A valine on a helix near the C-terminus marks this site on the target, a DUF5675 family protein from Hymenobacter. Around it lie other nonpolar side chains from the helix and neighbouring strands, with charged residues at the edges. The binder was a 114-residue nanobody, numbered here sequentially rather than by an antibody scheme.

Target sequence: MKTATLVVTRKWLSKKCTVGQLTLNGILFCYTLEDVVRKSGEAKVHSATAIPAGTYPVILNISNRFKKLMPLVQNVPGFAGVRIHPGNTAADTQGCLLVGLSKMQTNDKIYNSQAAYEQLMAKLVEFDRITLTIQ

Starting nanobody: QVQLVETGGGLVQPGGSLRLSCTASGFTESSIVMTWYRQAPGKQRELVAVINLRKGSTNYTDSVRGRFTISRDNTKNMVYLQMNSLKPEDTAVYYCNVLLSSSWGQGTQVTVSS

Nothing was measured: the structures were computed, and each change's effect was inferred from the predicted interface. Every trial modified the baseline, the best design up to that point.

## Trial 1

N52W changed a CDR2 asparagine that hydrogen-bonded to the backbone of the target's Val125. Its predicted effect was a large improvement, and it became the baseline. Trp52 kept that bond and also packed against the target's Leu60 and Leu69, although the binder's Lys55 lost a backbone bond to target Phe127. Tryptophan probably suited the spot because it combines a hydrogen-bond donor with a broad ring that can cover leucines.

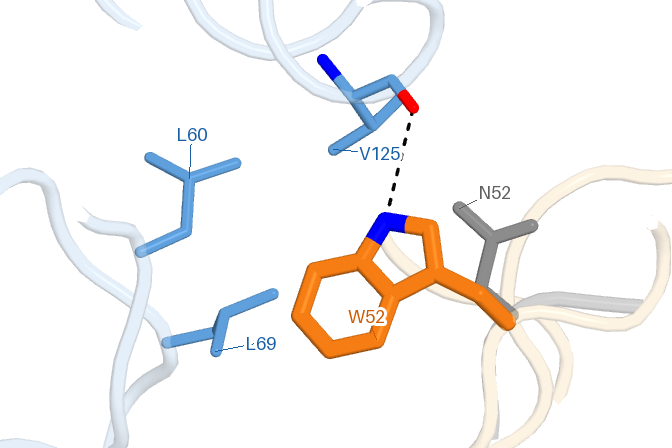
N52W beside target Leu60, Leu69 and Val125, with the old side chain gray, the new one orange and target residues blue. Throughout, dashed lines are the polar contacts of just the one model drawn; the text follows the consensus of the predictions, so the two can differ.

## Trial 2

V50I+W52M altered CDR2 at Val50, which grazed the target's Ile62 and Leu69, and at the new tryptophan. Predicted binding suffered badly, and the baseline stayed. No reliable binding arrangement emerged. Methionine lacks both the ring and the donor, a plausible cause, though Ile50 may have contributed.

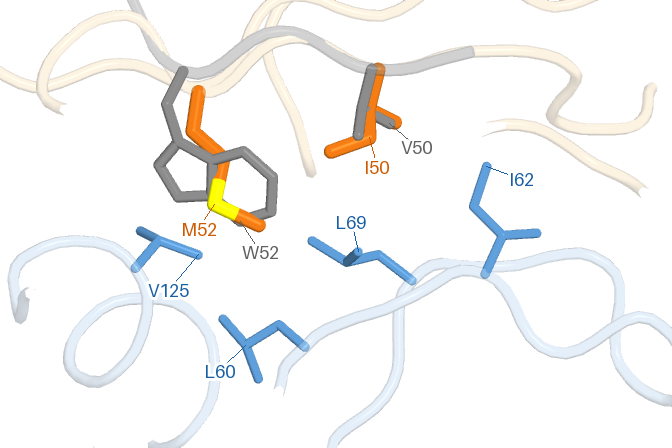
V50I+W52M with target Leu60, Ile62, Leu69 and Val125.

## Trial 3

I32Y+K55P replaced CDR1's Ile32, which lay against the target's Val125 and Glu126, and Lys55, now in a salt bridge with target Asp128. The computed consequence was a large loss, and the pair was dropped. The nanobody could not be placed with confidence. Tyrosine may have crowded the helix, or proline, uncharged and rigid, may have disturbed CDR2.

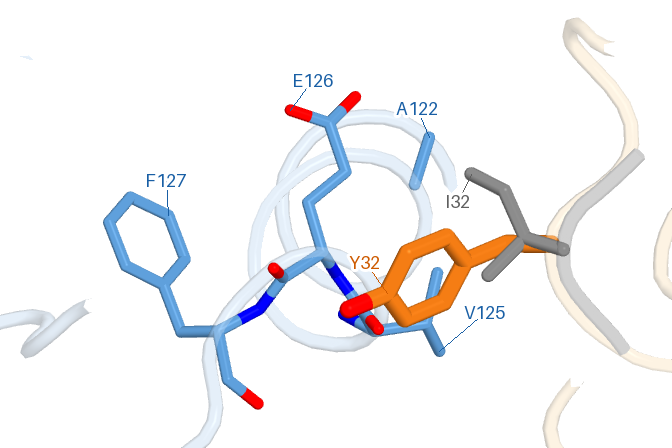
I32Y laid onto the earlier pose, with target Ala122, Val125, Glu126 and Phe127.

## Trial 4

W52S+R54H+K55Y removed the tryptophan from the target's leucines, along with the CDR2 residues salt-bridged to target Asp128. Binding was expected to decrease, so the baseline stood. The nanobody sat differently: Ser52 and Tyr55 only brushed the target's Glu126, and His54 found no lasting partner. Losing nonpolar packing and charge pairing together probably unseated the loop.

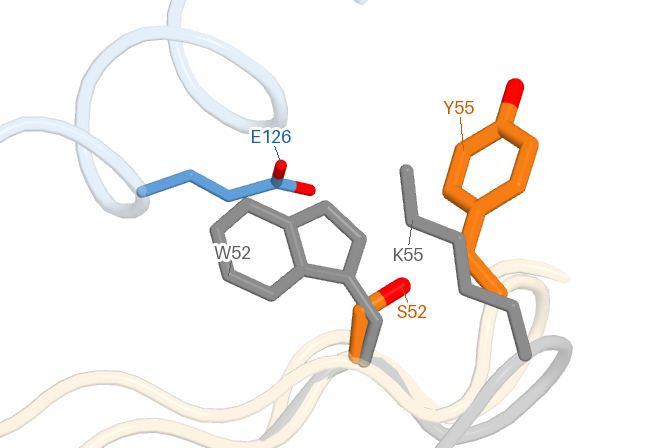
W52S and K55Y near target Glu126, with the old binder laid onto the new pose.

## Trial 5

K55N+N59T+L100M involved Lys55, paired with target Asp128; CDR2's Asn59, which touched target Asn61 and Ile62 and bonded to the latter's backbone; and CDR3's Leu100, resting on target Glu118, Met121 and Ala122. In a word, the prediction was neutral, and nothing was adopted. Asn55 hydrogen-bonded to Asp128, Thr59 only skimmed the strand, and Met100 retained Met121 and Ala122. Closer packing of the binder's Val50 on Ile62 may have offset the losses.

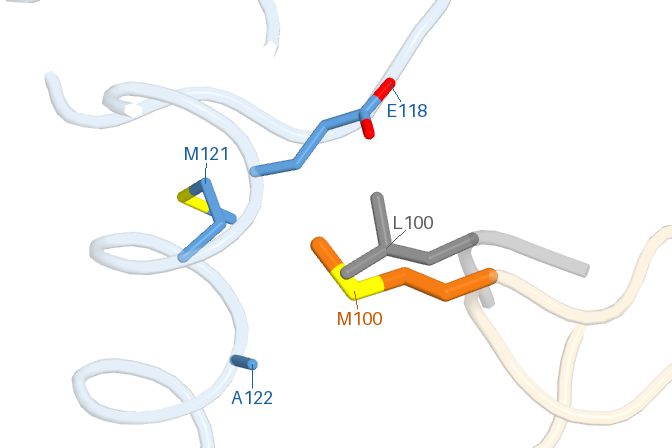
L100M with target Glu118, Met121 and Ala122.

## Trial 6

K55R+L99Y exchanged the lysine facing target Asp128 and a CDR3 leucine touching target Leu69. Predicted affinity rose sharply, and both changes entered the baseline. Arg55 kept the salt bridge and bonded to the target's Phe127 backbone, while Tyr99 spanned target Leu69, Met121 and Val125. A ring linking strand to helix plausibly buried more nonpolar surface, but this trial could not divide the credit.

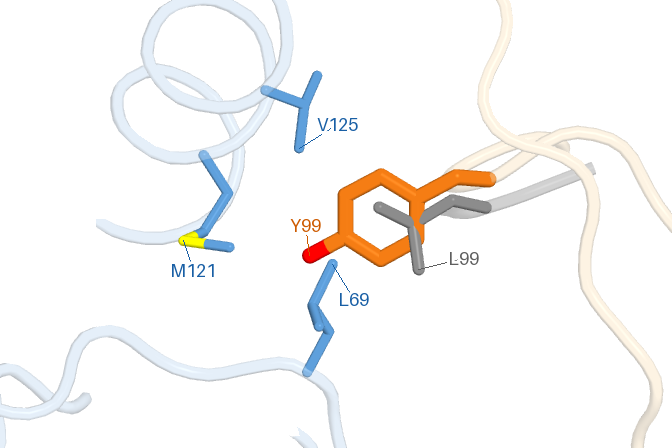
L99Y with target Leu69, Met121 and Val125.

## Trial 7

N59F replaced the asparagine lying on target Asn61 and bonded to the Ile62 backbone. The prediction was a severe impairment, and it was discarded. No trustworthy complex was obtained. A bulky ring probably did not fit so close to the target's strand.

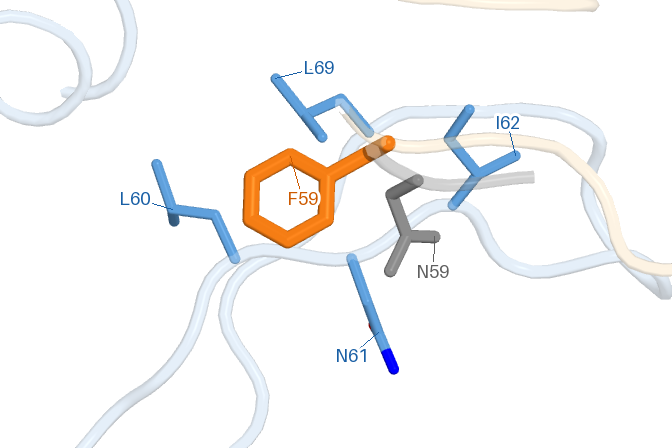
N59F with target Leu60, Asn61, Ile62 and Leu69.

## Trial 8

R54K+Y99D changed Arg54, which engaged the target's Glu126 backbone and Asp128, and Tyr99, which covered target Leu69, Met121 and Val125. Modelled binding suffered, leaving the baseline in place. Neither new residue held a contact, and the binder's Leu100 left target Ala122. Aspartate was the likelier problem, since burying a charge against nonpolar groups is costly.

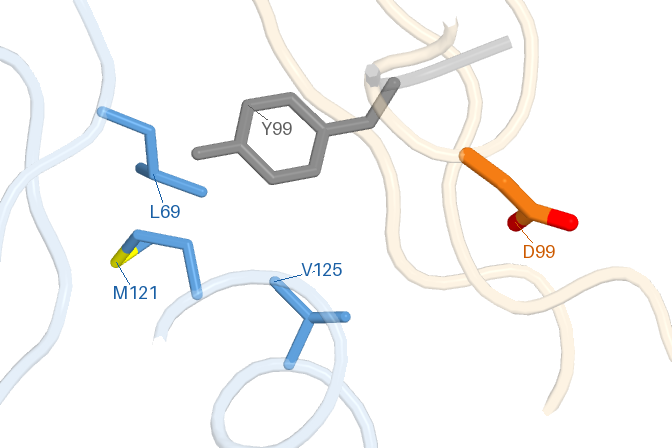
Y99D with target Leu69, Met121 and Val125.

## Trial 9

Y99M changed only the tyrosine on that same patch. The predicted result was a large loss, so Tyr99 stayed. Met99 reached the target's Leu69 and Val125 but missed Met121. A flexible chain apparently covered the patch less well than a ring, although the contacts do not explain why this fared worse than the aspartate variant.

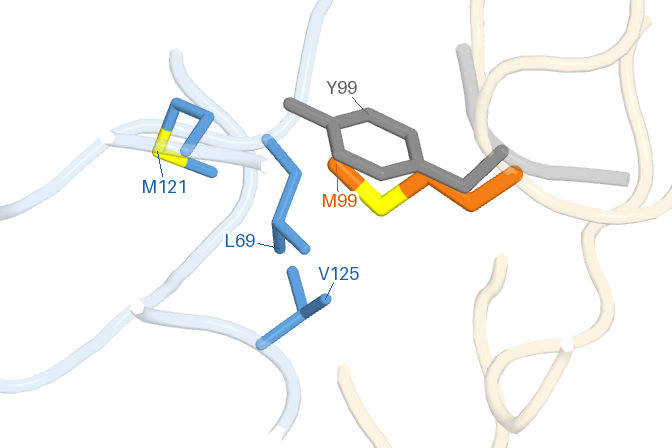
Y99M with target Leu69, Met121 and Val125.

## Trial 10

N59S shortened the residue touching target Asn61 and the Ile62 backbone. Binding was expected to stay level, and Asn59 was retained. Serine preserved both the packing and the hydrogen bond, suggesting that a small polar group sufficed.

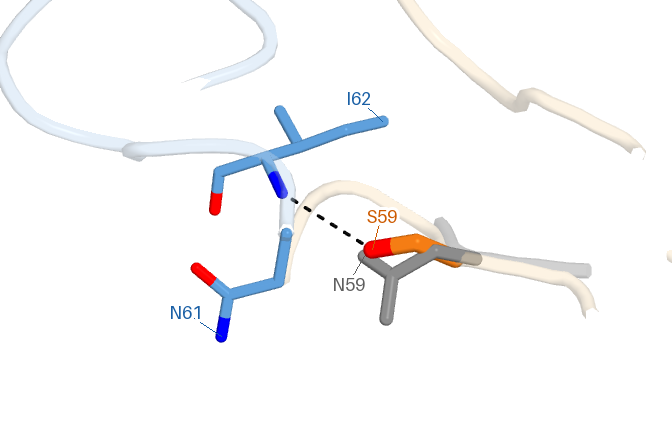
N59S with target Asn61 and Ile62.

## Trial 11

R54S+N59T replaced the arginine engaging target Glu126 and Asp128, and the asparagine bonded to target Ile62. The computed verdict was neutral, and the baseline continued. Ser54 made no stable contact, while Thr59 packed on Ile62 without the bond, joined by the binder's Val50. Neither residue's polar contacts seemed essential.

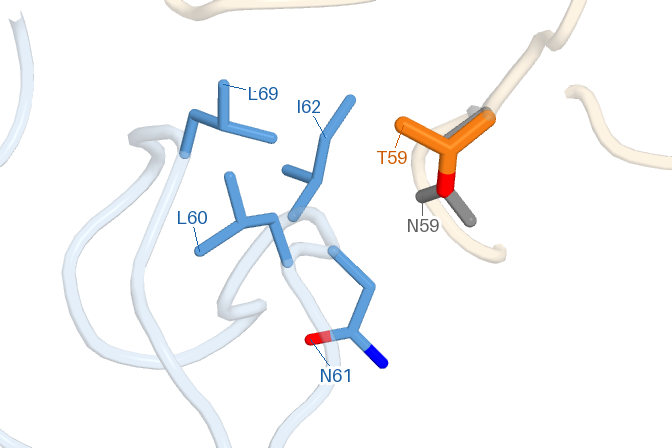
N59T with target Leu60, Asn61, Ile62 and Leu69.

## Trial 12

R55L+Y99F+L100F altered Arg55, bound to target Phe127 and Asp128; Tyr99, on the nonpolar patch; and Leu100, on target Ala122. Predicted affinity fell steeply, and all were rejected. Phe99 kept the tyrosine's partners and Phe100 added target Glu118 and Met121, but Leu55 merely lay against Asp128. A hydrocarbon beside that carboxylate may have been costly, though the missing tyrosine hydroxyl or extra bulk at 100 could also have mattered.

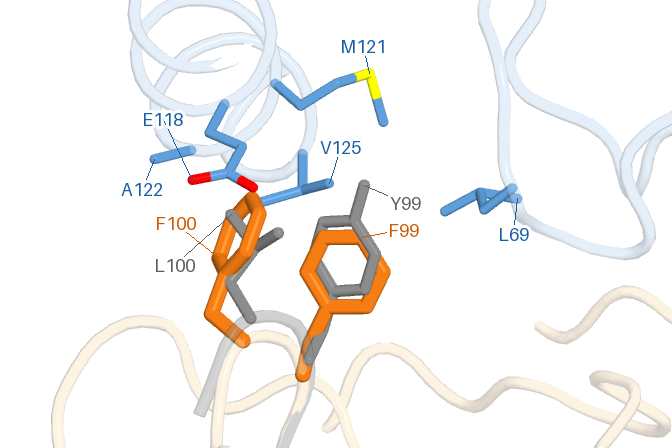
Y99F and L100F with target Leu69, Glu118, Met121, Ala122 and Val125.

## Trial 13

S31I+L53I+R55K changed CDR1's Ser31, which grazed target Glu126; CDR2's Leu53, which had no regular partner; and Arg55, on target Phe127 and Asp128. The set was a probable improvement in the prediction and became the baseline. Neither new isoleucine held a contact, Lys55 kept only the salt bridge, and Arg54 disengaged. The binder's Ile32, however, settled onto target Val125 and Glu126. The loops may have been subtly repositioned, but no single change could be credited.

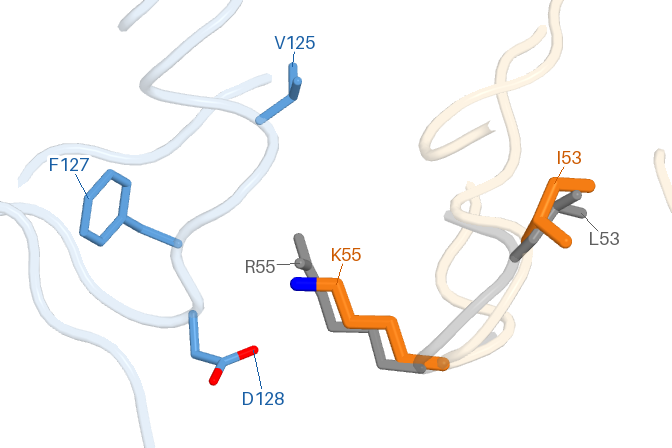
R55K and L53I with target Val125, Phe127 and Asp128.

## Trial 14

N59K+L100T replaced Asn59, on target Asn61 and Ile62, and Leu100, on target Ala122. Computed binding suffered, and the pair was set aside. Thr100 still touched Ala122, but Lys59 lost Ile62, and the binder's Ile32 slipped off target Val125. Lysine may have been too long for the strand, though its effect was not isolated.

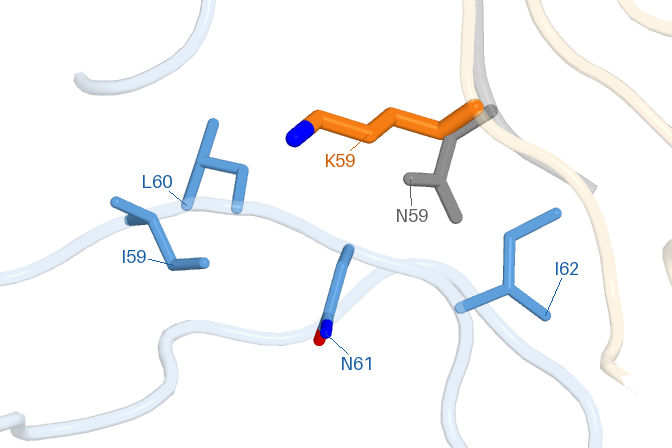
N59K with target Ile59, Leu60, Asn61 and Ile62.

## Trial 15

V33W+V50F+W52L changed CDR1's Val33, packed on target Val125; Val50, near target Ile62 and Leu69; and Trp52, on the target's leucines. A large loss was predicted, and the baseline held. The complex had no dependable geometry. Rings in place of valines may have crowded the interface, while leucine could not reproduce tryptophan's breadth or hydrogen bond.

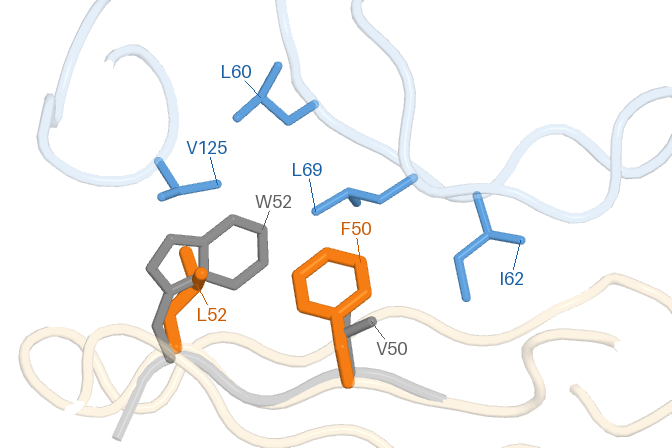
W52L and V50F laid onto the earlier pose, with target Leu60, Ile62, Leu69 and Val125.

## Trial 16

I32T+Y99I+L100F changed residues along the target's helix: Ile32 on Val125 and Glu126, Tyr99 on Met121, Val125 and nearby Leu69, and Leu100 on Ala122. Binding was expected to decrease, so none was kept. Thr32 hydrogen-bonded to Glu126 but left Val125, as did the binder's Val33, and Ile99 reached only Leu69. Phe100 spread over Met121, Ala122 and Val125, apparently without making up for the lost packing.

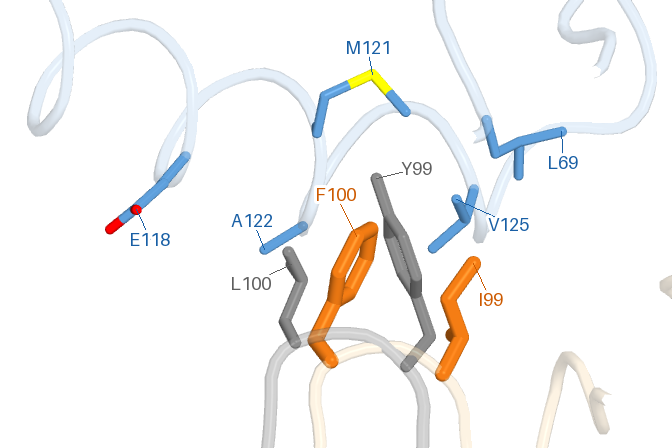
L100F and Y99I with target Leu69, Glu118, Met121, Ala122 and Val125.

## Trial 17

I32V trimmed the side chain resting on target Val125 and Glu126. The predicted effect was neutral, and Ile32 remained. Valine kept both partners, so the extra carbon probably contributed little.

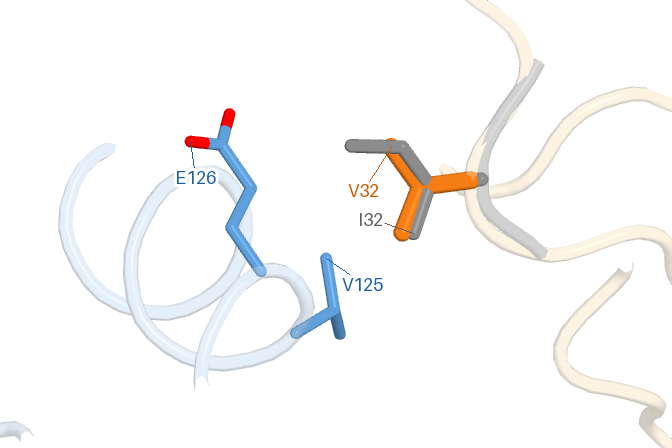
I32V with target Val125 and Glu126.

## What the target wants

The best design came from trial 13 and carried S31I+N52W+L53I+L99Y. Its interface was confidently modelled, and its predicted binding far exceeded that of the start.

Final nanobody: QVQLVETGGGLVQPGGSLRLSCTASGFTESIIVMTWYRQAPGKQRELVAVIWIRKGSTNYTDSVRGRFTISRDNTKNMVYLQMNSLKPEDTAVYYCNVYLSSSWGQGTQVTVSS

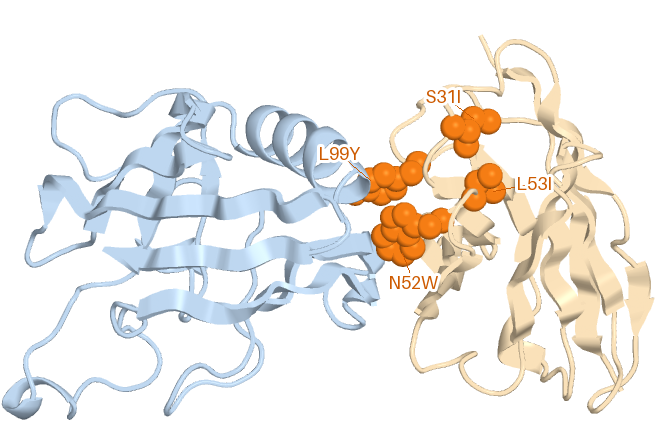
The final complex, with the target pale blue, the binder pale orange and side chains differing from the start as orange spheres.

The predictions favor large aromatic residues over the target's nonpolar centre: Trp52 on Leu60 and Leu69, bonded to the Val125 backbone, and Tyr99 across Leu69, Met121 and Val125. Single changes supported both choices.

Around them, the predictions favor compact nonpolar side chains at binder positions 32 and 33, a small polar residue at 59, and lysine, arginine or possibly asparagine at 55 facing target Asp128. Leucine or methionine served at 100, and position 54 seemed tolerant. The framework's Glu46, Leu47 and Asp62 met the target's Lys67, Ile62 and Asn64 respectively, but were never varied.

The predictions argue against giving up Trp52 or Tyr99 and against a bulky ring at 59. On weaker evidence from combined changes, they also discourage rings at 32, 33 or 50, lysine at 59, and nonpolar residues at 55.